# Reading an antibody interface on a KTSC domain, swap by swap

The surface this antibody covers runs along a strand near the target's N-terminus, reaches across to neighbouring helices and takes in part of the C-terminal tail. The target is a KTSC domain-containing protein from Aphanizomenonaceae, and the binder is an Fv made of VH and VL chains.

Target sequence: MQLIGYDADSQILQVEFQSGEVYQYFDVEAETWEDFHSADSIGEFSNQQIKGNYECDCIDNIYDEDY

Starting design: VH: QVQLQESGPGLVKPSETLSLTCTVSGGSIDLSSSSWGWIRQPPGKGLEWIGSIYYGGRTDYNPSLKSRVTISVDTSKNQFSLKMNSMTAADTAVYYCAREFNPNPKFVWIGFFIPFEYWGQGTLVTVSS VL: QSALTQPPSVSGAPGQRVAISCTGSSAYTNSNLNVHWYQQLPRTAPKLLIYGNNRRPSGVPDRFSGSQSGTSASLVITGLQPEDEADYFCQSFLFSEDAVVFGTGTKVTVL

Numbering is sequential along each chain; residues marked VH or VL are the binder's, and all others are the target's. Every structure and outcome here is computed, and none has been tested experimentally. Each step is compared with the running best, initially the starting design.

## 1. VH Phe107→Val

In CDR-H3, VH Phe107 lies against the target's Gly5, Tyr6, Asp7, Ile12 and Gln14. Does valine here gain or lose affinity?

Prediction: It loses a great deal, and no reliable bound structure emerges. Valine is probably too short to cover the patch that the flat ring spans.

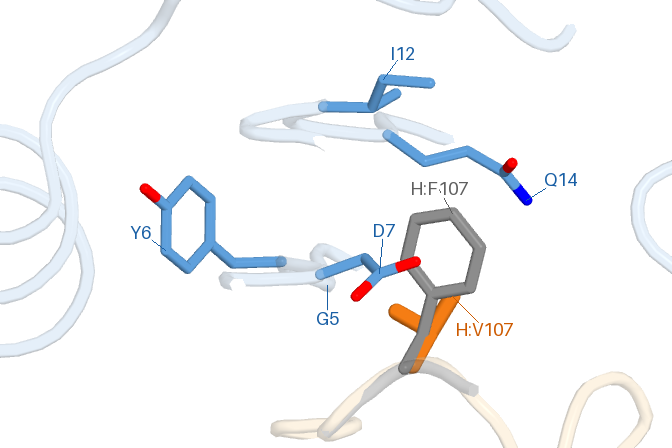
VH Phe107→Val beside target Gly5, Tyr6, Asp7, Ile12 and Gln14, with the old side chain gray, the new one orange and target residues blue. These views use one predicted model apiece and draw its polar contacts as dashes; some don't hold up in repeat predictions, and the text doesn't count them.

## 2. VH Val108→Ile / VL Phe95→Leu

VH Val108 contacts Tyr6 and Trp33 and forms a backbone hydrogen bond with Tyr6, while VL Phe95 rests on Gln18. Does the binder bind better with both swaps?

Prediction: No, much worse, and its placement becomes uncertain. Either the extra branched bulk or the lost ring could be responsible.

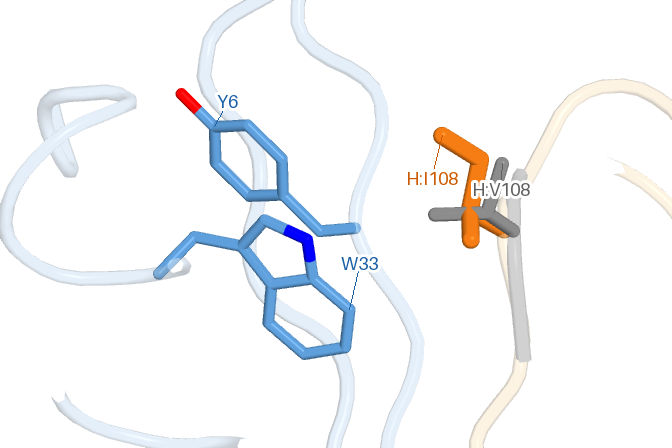
VH Val108→Ile with target Tyr6 and Trp33.

## 3. VH Asn104→Tyr

VH Asn104 only grazes Ile62 and Tyr67 in the target's tail. Would tyrosine help or hurt the interaction?

Prediction: It hurts badly, leaving no dependable pose. Such light contacts explain little, though this residue sits between prolines and may help shape CDR-H3.

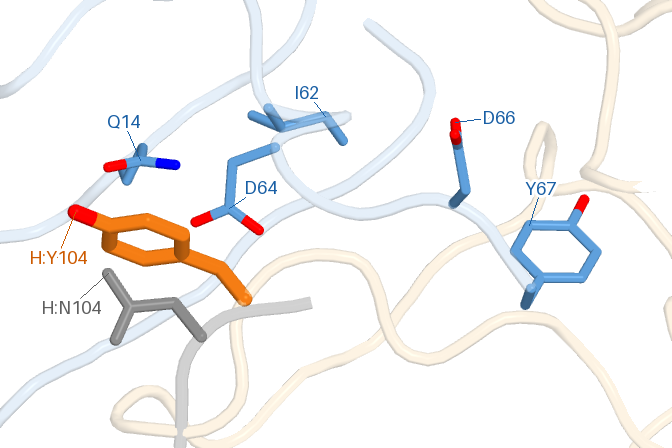
VH Asn104→Tyr near target Gln14, Ile62, Asp64, Asp66 and Tyr67.

## 4. VH Gly111→Thr

VH Gly111 brushes Gln2 and Leu3, between binder residues that hydrogen-bond to the target's backbone. Would you expect threonine to loosen the hold?

Prediction: Yes, greatly, and the complex is no longer modelled with confidence. There may be no room for a side chain, or the loop may need glycine's backbone freedom.

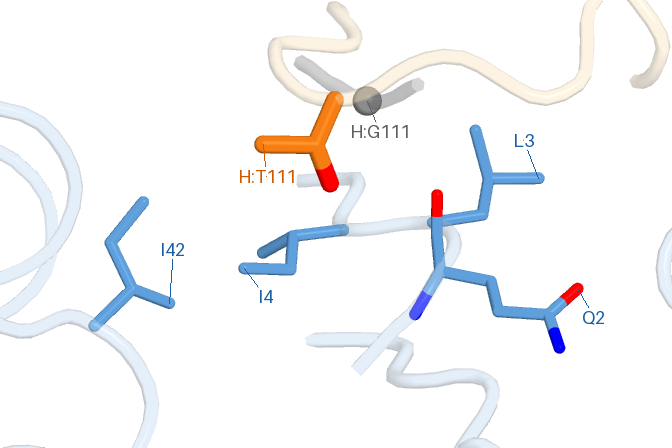
VH Gly111→Thr with target Gln2, Leu3, Ile4 and Ile42.

## 5. VH Lys106→Gly

VH Lys106 makes only glancing contact with Tyr6 and Asp7. Would glycine hurt the binder's grip?

Prediction: Yes, it weakens sharply, with no clear docking position. Glycine might make the loop too floppy, and it removes a positive charge facing an acidic target.

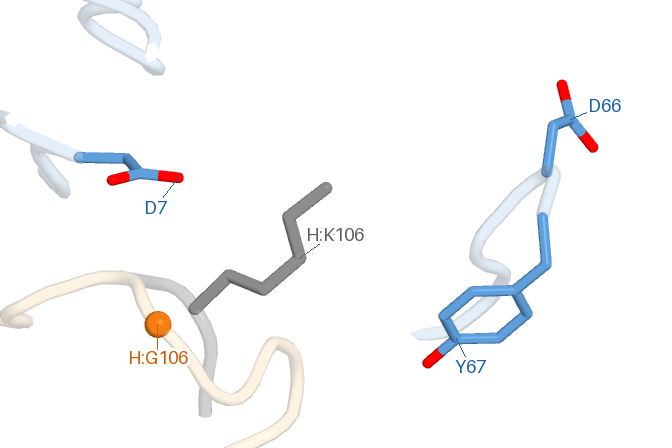
VH Lys106→Gly near target Asp7, Asp66 and Tyr67.

## 6. VH Ile110→Val

VH Ile110 pairs backbones with Ile4 and nestles against Ile4, Trp33 and His37. Does valine leave binding intact?

Prediction: Yes, and it improves it greatly, making this the running best. Valine keeps the hydrogen bond and the Ile4 and Trp33 contacts, though His37 drops away in this model. A slightly smaller side chain may let the paired strands settle more comfortably.

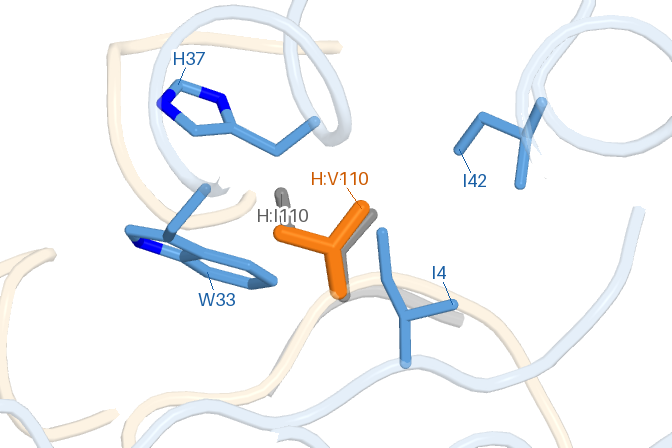
VH Ile110→Val among target Ile4, Trp33, His37 and Ile42.

## 7. VH Gly111→Ser

With VH Val110 carried forward, VH Gly111 skims Met1, Gln2 and Leu3. Is affinity gained or lost with serine?

Prediction: Much is lost, and the pose becomes unreliable. Since even small, unbranched serine fares like threonine, the position seems to require glycine.

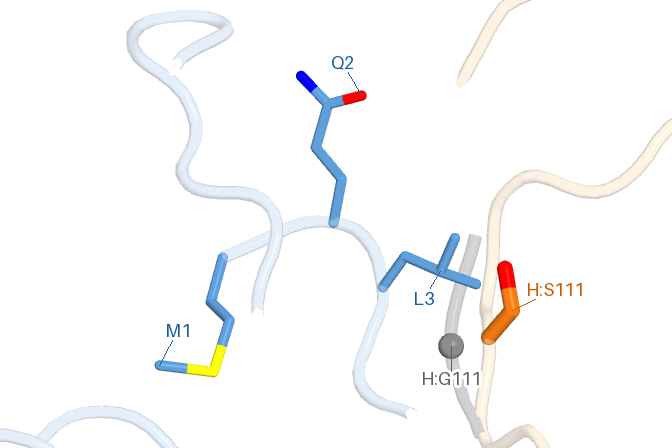
VH Gly111→Ser beside target Met1, Gln2 and Leu3.

## 8. VH Ile114→Arg

VH Ile114 sits against the target's Leu3. Is binding better with arginine?

Prediction: No, far worse. Arginine finds no lasting partner, and VH Pro103 and VH Trp109 both lose Ile62, although VH Asn104 picks up Tyr67. A charged group probably makes a poor neighbour for the nonpolar leucine.

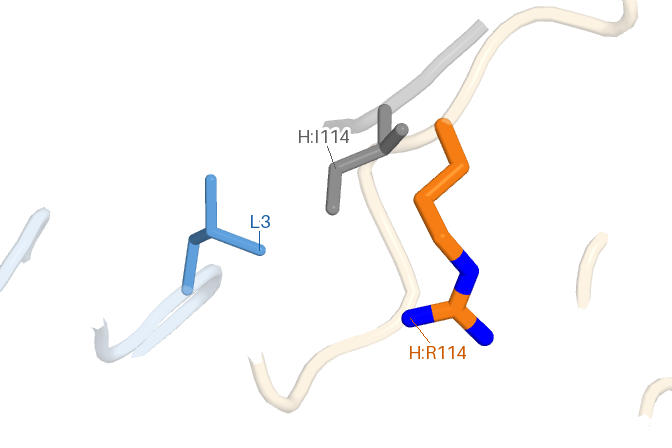
VH Ile114→Arg with target Leu3.

## 9. VL Arg55→Thr

In CDR-L2, VL Arg55 hydrogen-bonds to Asn61 and lies along Tyr63. Does threonine help or hurt?

Prediction: It hurts considerably. Threonine keeps neither contact, probably because it lacks the reach, and it gives up a charge suited to the acidic tail.

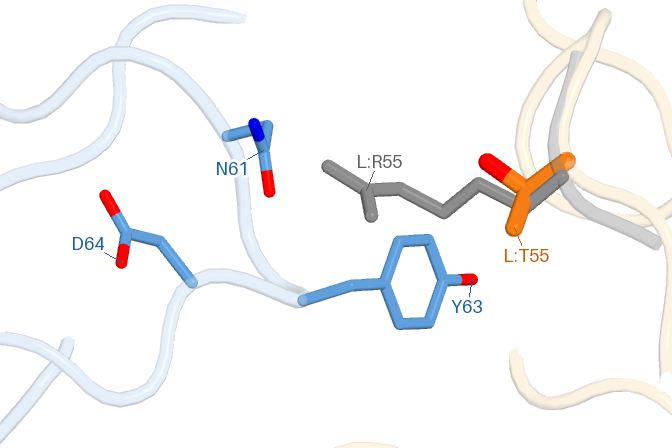
VL Arg55→Thr near target Asn61, Tyr63 and Asp64.

## 10. VH Tyr54→Arg

VH Tyr54, in CDR-H2, has no persistent contact with the target. Should arginine loosen the hold?

Prediction: Yes, it loosens. Arginine makes no regular contact either, so the interface offers no direct explanation. The ring may support the surrounding binder loops.

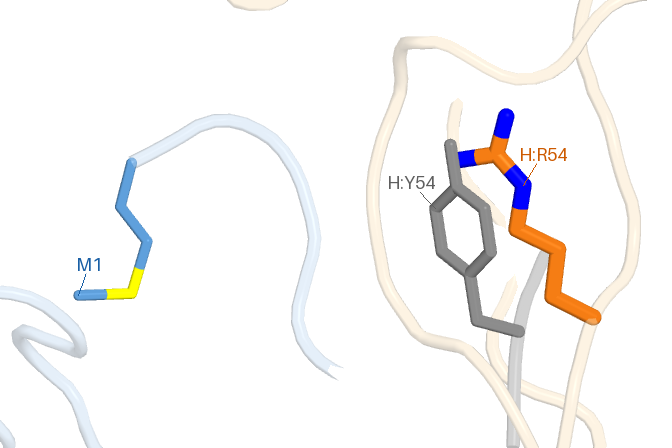
VH Tyr54→Arg near target Met1.

## 11. VH Val108→Tyr / VL Asn34→Arg

VH Val108 pairs backbones with Tyr6 and touches Tyr6 and Trp33, while VL Asn34 just reaches Glu16. Would these swaps hurt the grip?

Prediction: No, they improve it, and both join the running best. VH Tyr108 retains the backbone bond and the Trp33 contact but no longer packs against Tyr6. VL Arg34 forms a salt bridge with Glu16 and meets Ile62, which VH Trp109 releases, and VL Asn32 gains Gly20. The charge pair is a plausible cause, but neither swap is tested alone.

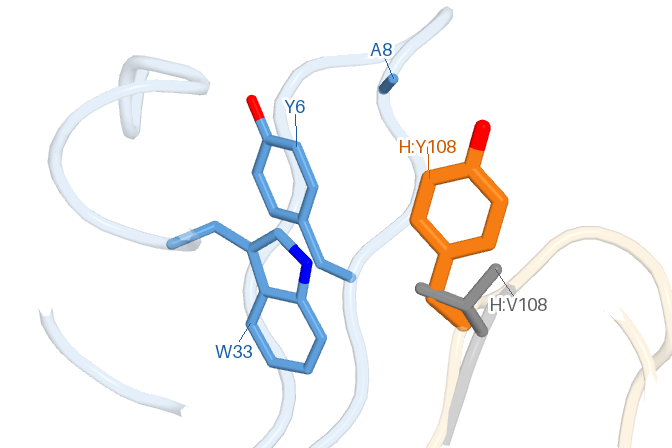
VH Val108→Tyr with target Tyr6, Ala8 and Trp33.

## 12. VH Phe113→Gly

In the running best, VH Phe113 leans on Leu3 and Glu16. Does binding survive a swap to glycine?

Prediction: Yes, and it improves, so this swap is carried forward. Glycine itself stays clear of the target, but VH Phe112 gains a backbone hydrogen bond with Met1, and VL Phe95 gains contact with Gln2. Removing the ring may make room for the target's N-terminus to settle in.

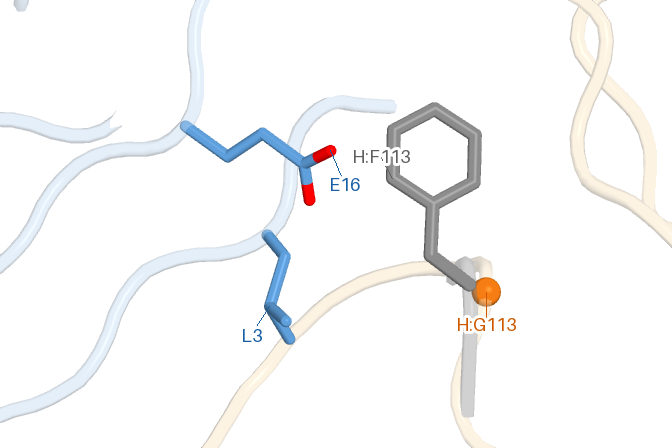
VH Phe113→Gly with target Leu3 and Glu16.

## 13. VL Phe93→Tyr / VL Phe95→Trp

In CDR-L3, VL Phe93 grazes Met1, and VL Phe95 covers Gln2, Phe17 and Gln18. Does this variant gain or lose affinity?

Prediction: Neither, so the running best stays. The tyrosine lightly touches Met1 and Gln2, and the tryptophan keeps its predecessor's partners. The larger rings appear to do much the same job.

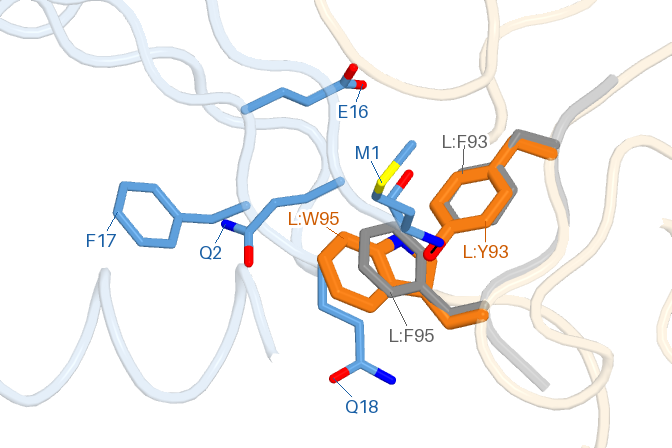
VL Phe93→Tyr / VL Phe95→Trp with target Met1, Gln2, Glu16, Phe17 and Gln18.

## 14. VH Phe107→Ile / VH Gly111→Ser

VH Phe107 spans Gly5, Tyr6, Asp7 and Ile12, and VH Gly111 skims Met1, Gln2 and Leu3. Does the binder do better with isoleucine and serine?

Prediction: No, far worse, with no trustworthy placement. The serine is already damaging alone in step 7, so isoleucine's share is unknown.

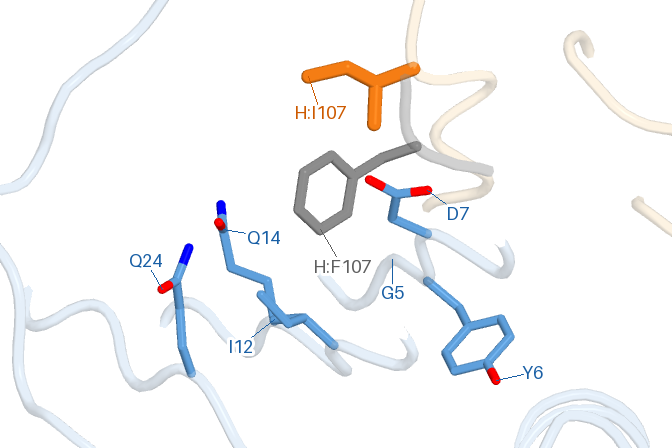
VH Phe107→Ile beside target Gly5, Tyr6, Asp7, Ile12, Gln14 and Gln24.

## 15. VH Ile114→Leu

VH Ile114 still rests on Leu3. Would leucine help or hurt?

Prediction: Neither, really, and the swap is not kept. Leucine preserves the Leu3 contact, while VL Phe93 gains Gln2. Taken with the arginine result, this suggests that nonpolar character matters more here than exact shape.

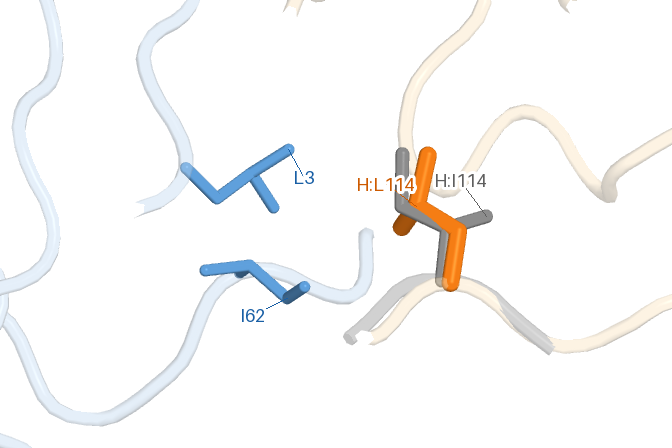
VH Ile114→Leu with target Leu3 and Ile62.

## 16. VL Phe93→Trp

VL Phe93 has only a faint contact with Met1. Would you expect tryptophan to loosen the hold?

Prediction: No, the hold is about the same, and the running best stands. Tryptophan brushes Glu16 and Gln18, while VL Phe95 adds Met1 and Glu16. This peripheral position seems indifferent to which aromatic ring it carries.

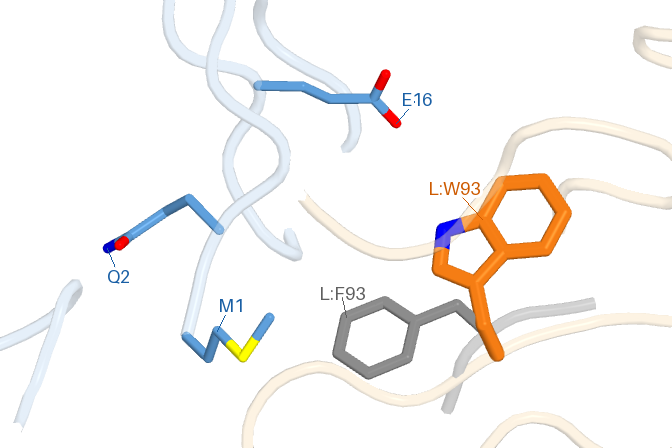
VL Phe93→Trp near target Met1, Gln2 and Glu16.

## 17. VH Gly56→Leu

In CDR-H2, VH Gly56 lightly meets His37 on a target helix. Would leucine hurt the grip?

Prediction: Yes, severely. Leucine only grazes Glu34 and His37, which does little to explain the loss. It may distort the turn that positions VH Tyr55 and VH Arg58.

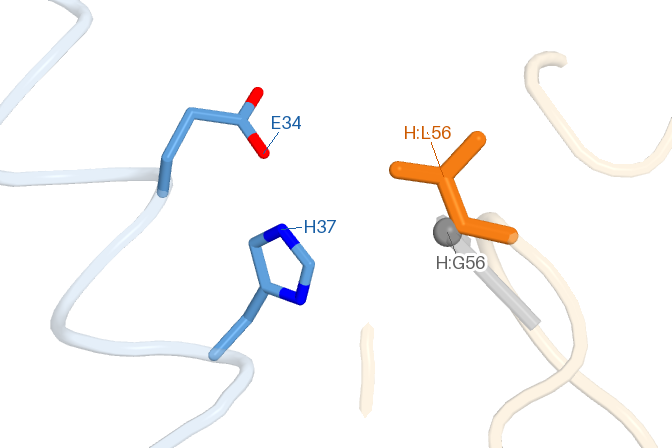
VH Gly56→Leu with target Glu34 and His37.

## The overall best design

The best design comes from step 12 and carries VH Val108→Tyr / VH Ile110→Val / VH Phe113→Gly / VL Asn34→Arg. It is predicted to bind far better than the start, with a confidently modelled interface.

Final design: VH: QVQLQESGPGLVKPSETLSLTCTVSGGSIDLSSSSWGWIRQPPGKGLEWIGSIYYGGRTDYNPSLKSRVTISVDTSKNQFSLKMNSMTAADTAVYYCAREFNPNPKFYWVGFGIPFEYWGQGTLVTVSS VL: QSALTQPPSVSGAPGQRVAISCTGSSAYTNSNLRVHWYQQLPRTAPKLLIYGNNRRPSGVPDRFSGSQSGTSASLVITGLQPEDEADYFCQSFLFSEDAVVFGTGTKVTVL

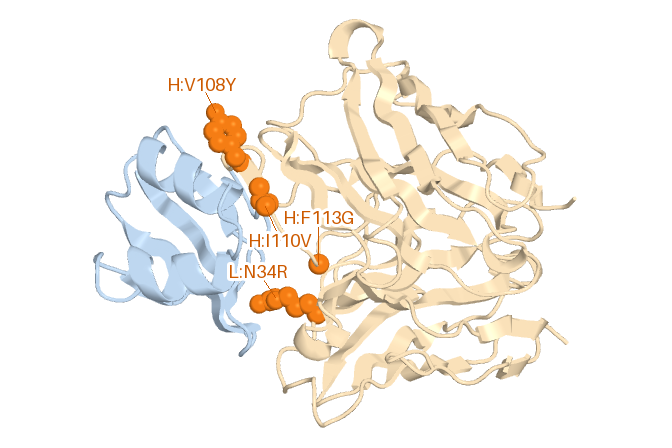
The whole final complex, with the target pale blue, the binder pale orange and side chains that differ from the start as orange spheres.

## What does this target want from a binder?

The predictions favor a CDR-H3 that pairs with the target's N-terminal backbone, with VH Tyr108 bonding to Tyr6, VH Val110 to Ile4 and VH Phe112 to Met1. They favor a broad ring at VH 107 over Gly5 and Ile12, a compact valine at VH 110 against Ile4 and Trp33, and isoleucine or leucine at VH 114 against Leu3. Glycine is preferred at VH 111 and VH 113. VH Trp109 also covers the strand, and VH Tyr55 and VH Arg58 hold the helical side, though no step tests them.

Around this core, the models favor arginine at VL 55, against Tyr63 and bridging to Glu65 in the final complex. Arginine at VL 34 pairs with Glu16, though its benefit is seen only together with VH Tyr108. Larger aromatic rings at VL 93 and VL 95 bring no clear predicted gain.

The predictions argue against shrinking VH Phe107, putting arginine beside Leu3, or adding side chains at VH Gly111 and VH Gly56. They also counsel care with VH Tyr54, VH Asn104 and VH Lys106, where the swaps tried weaken predicted binding even though these residues have little or no contact with the target at the time.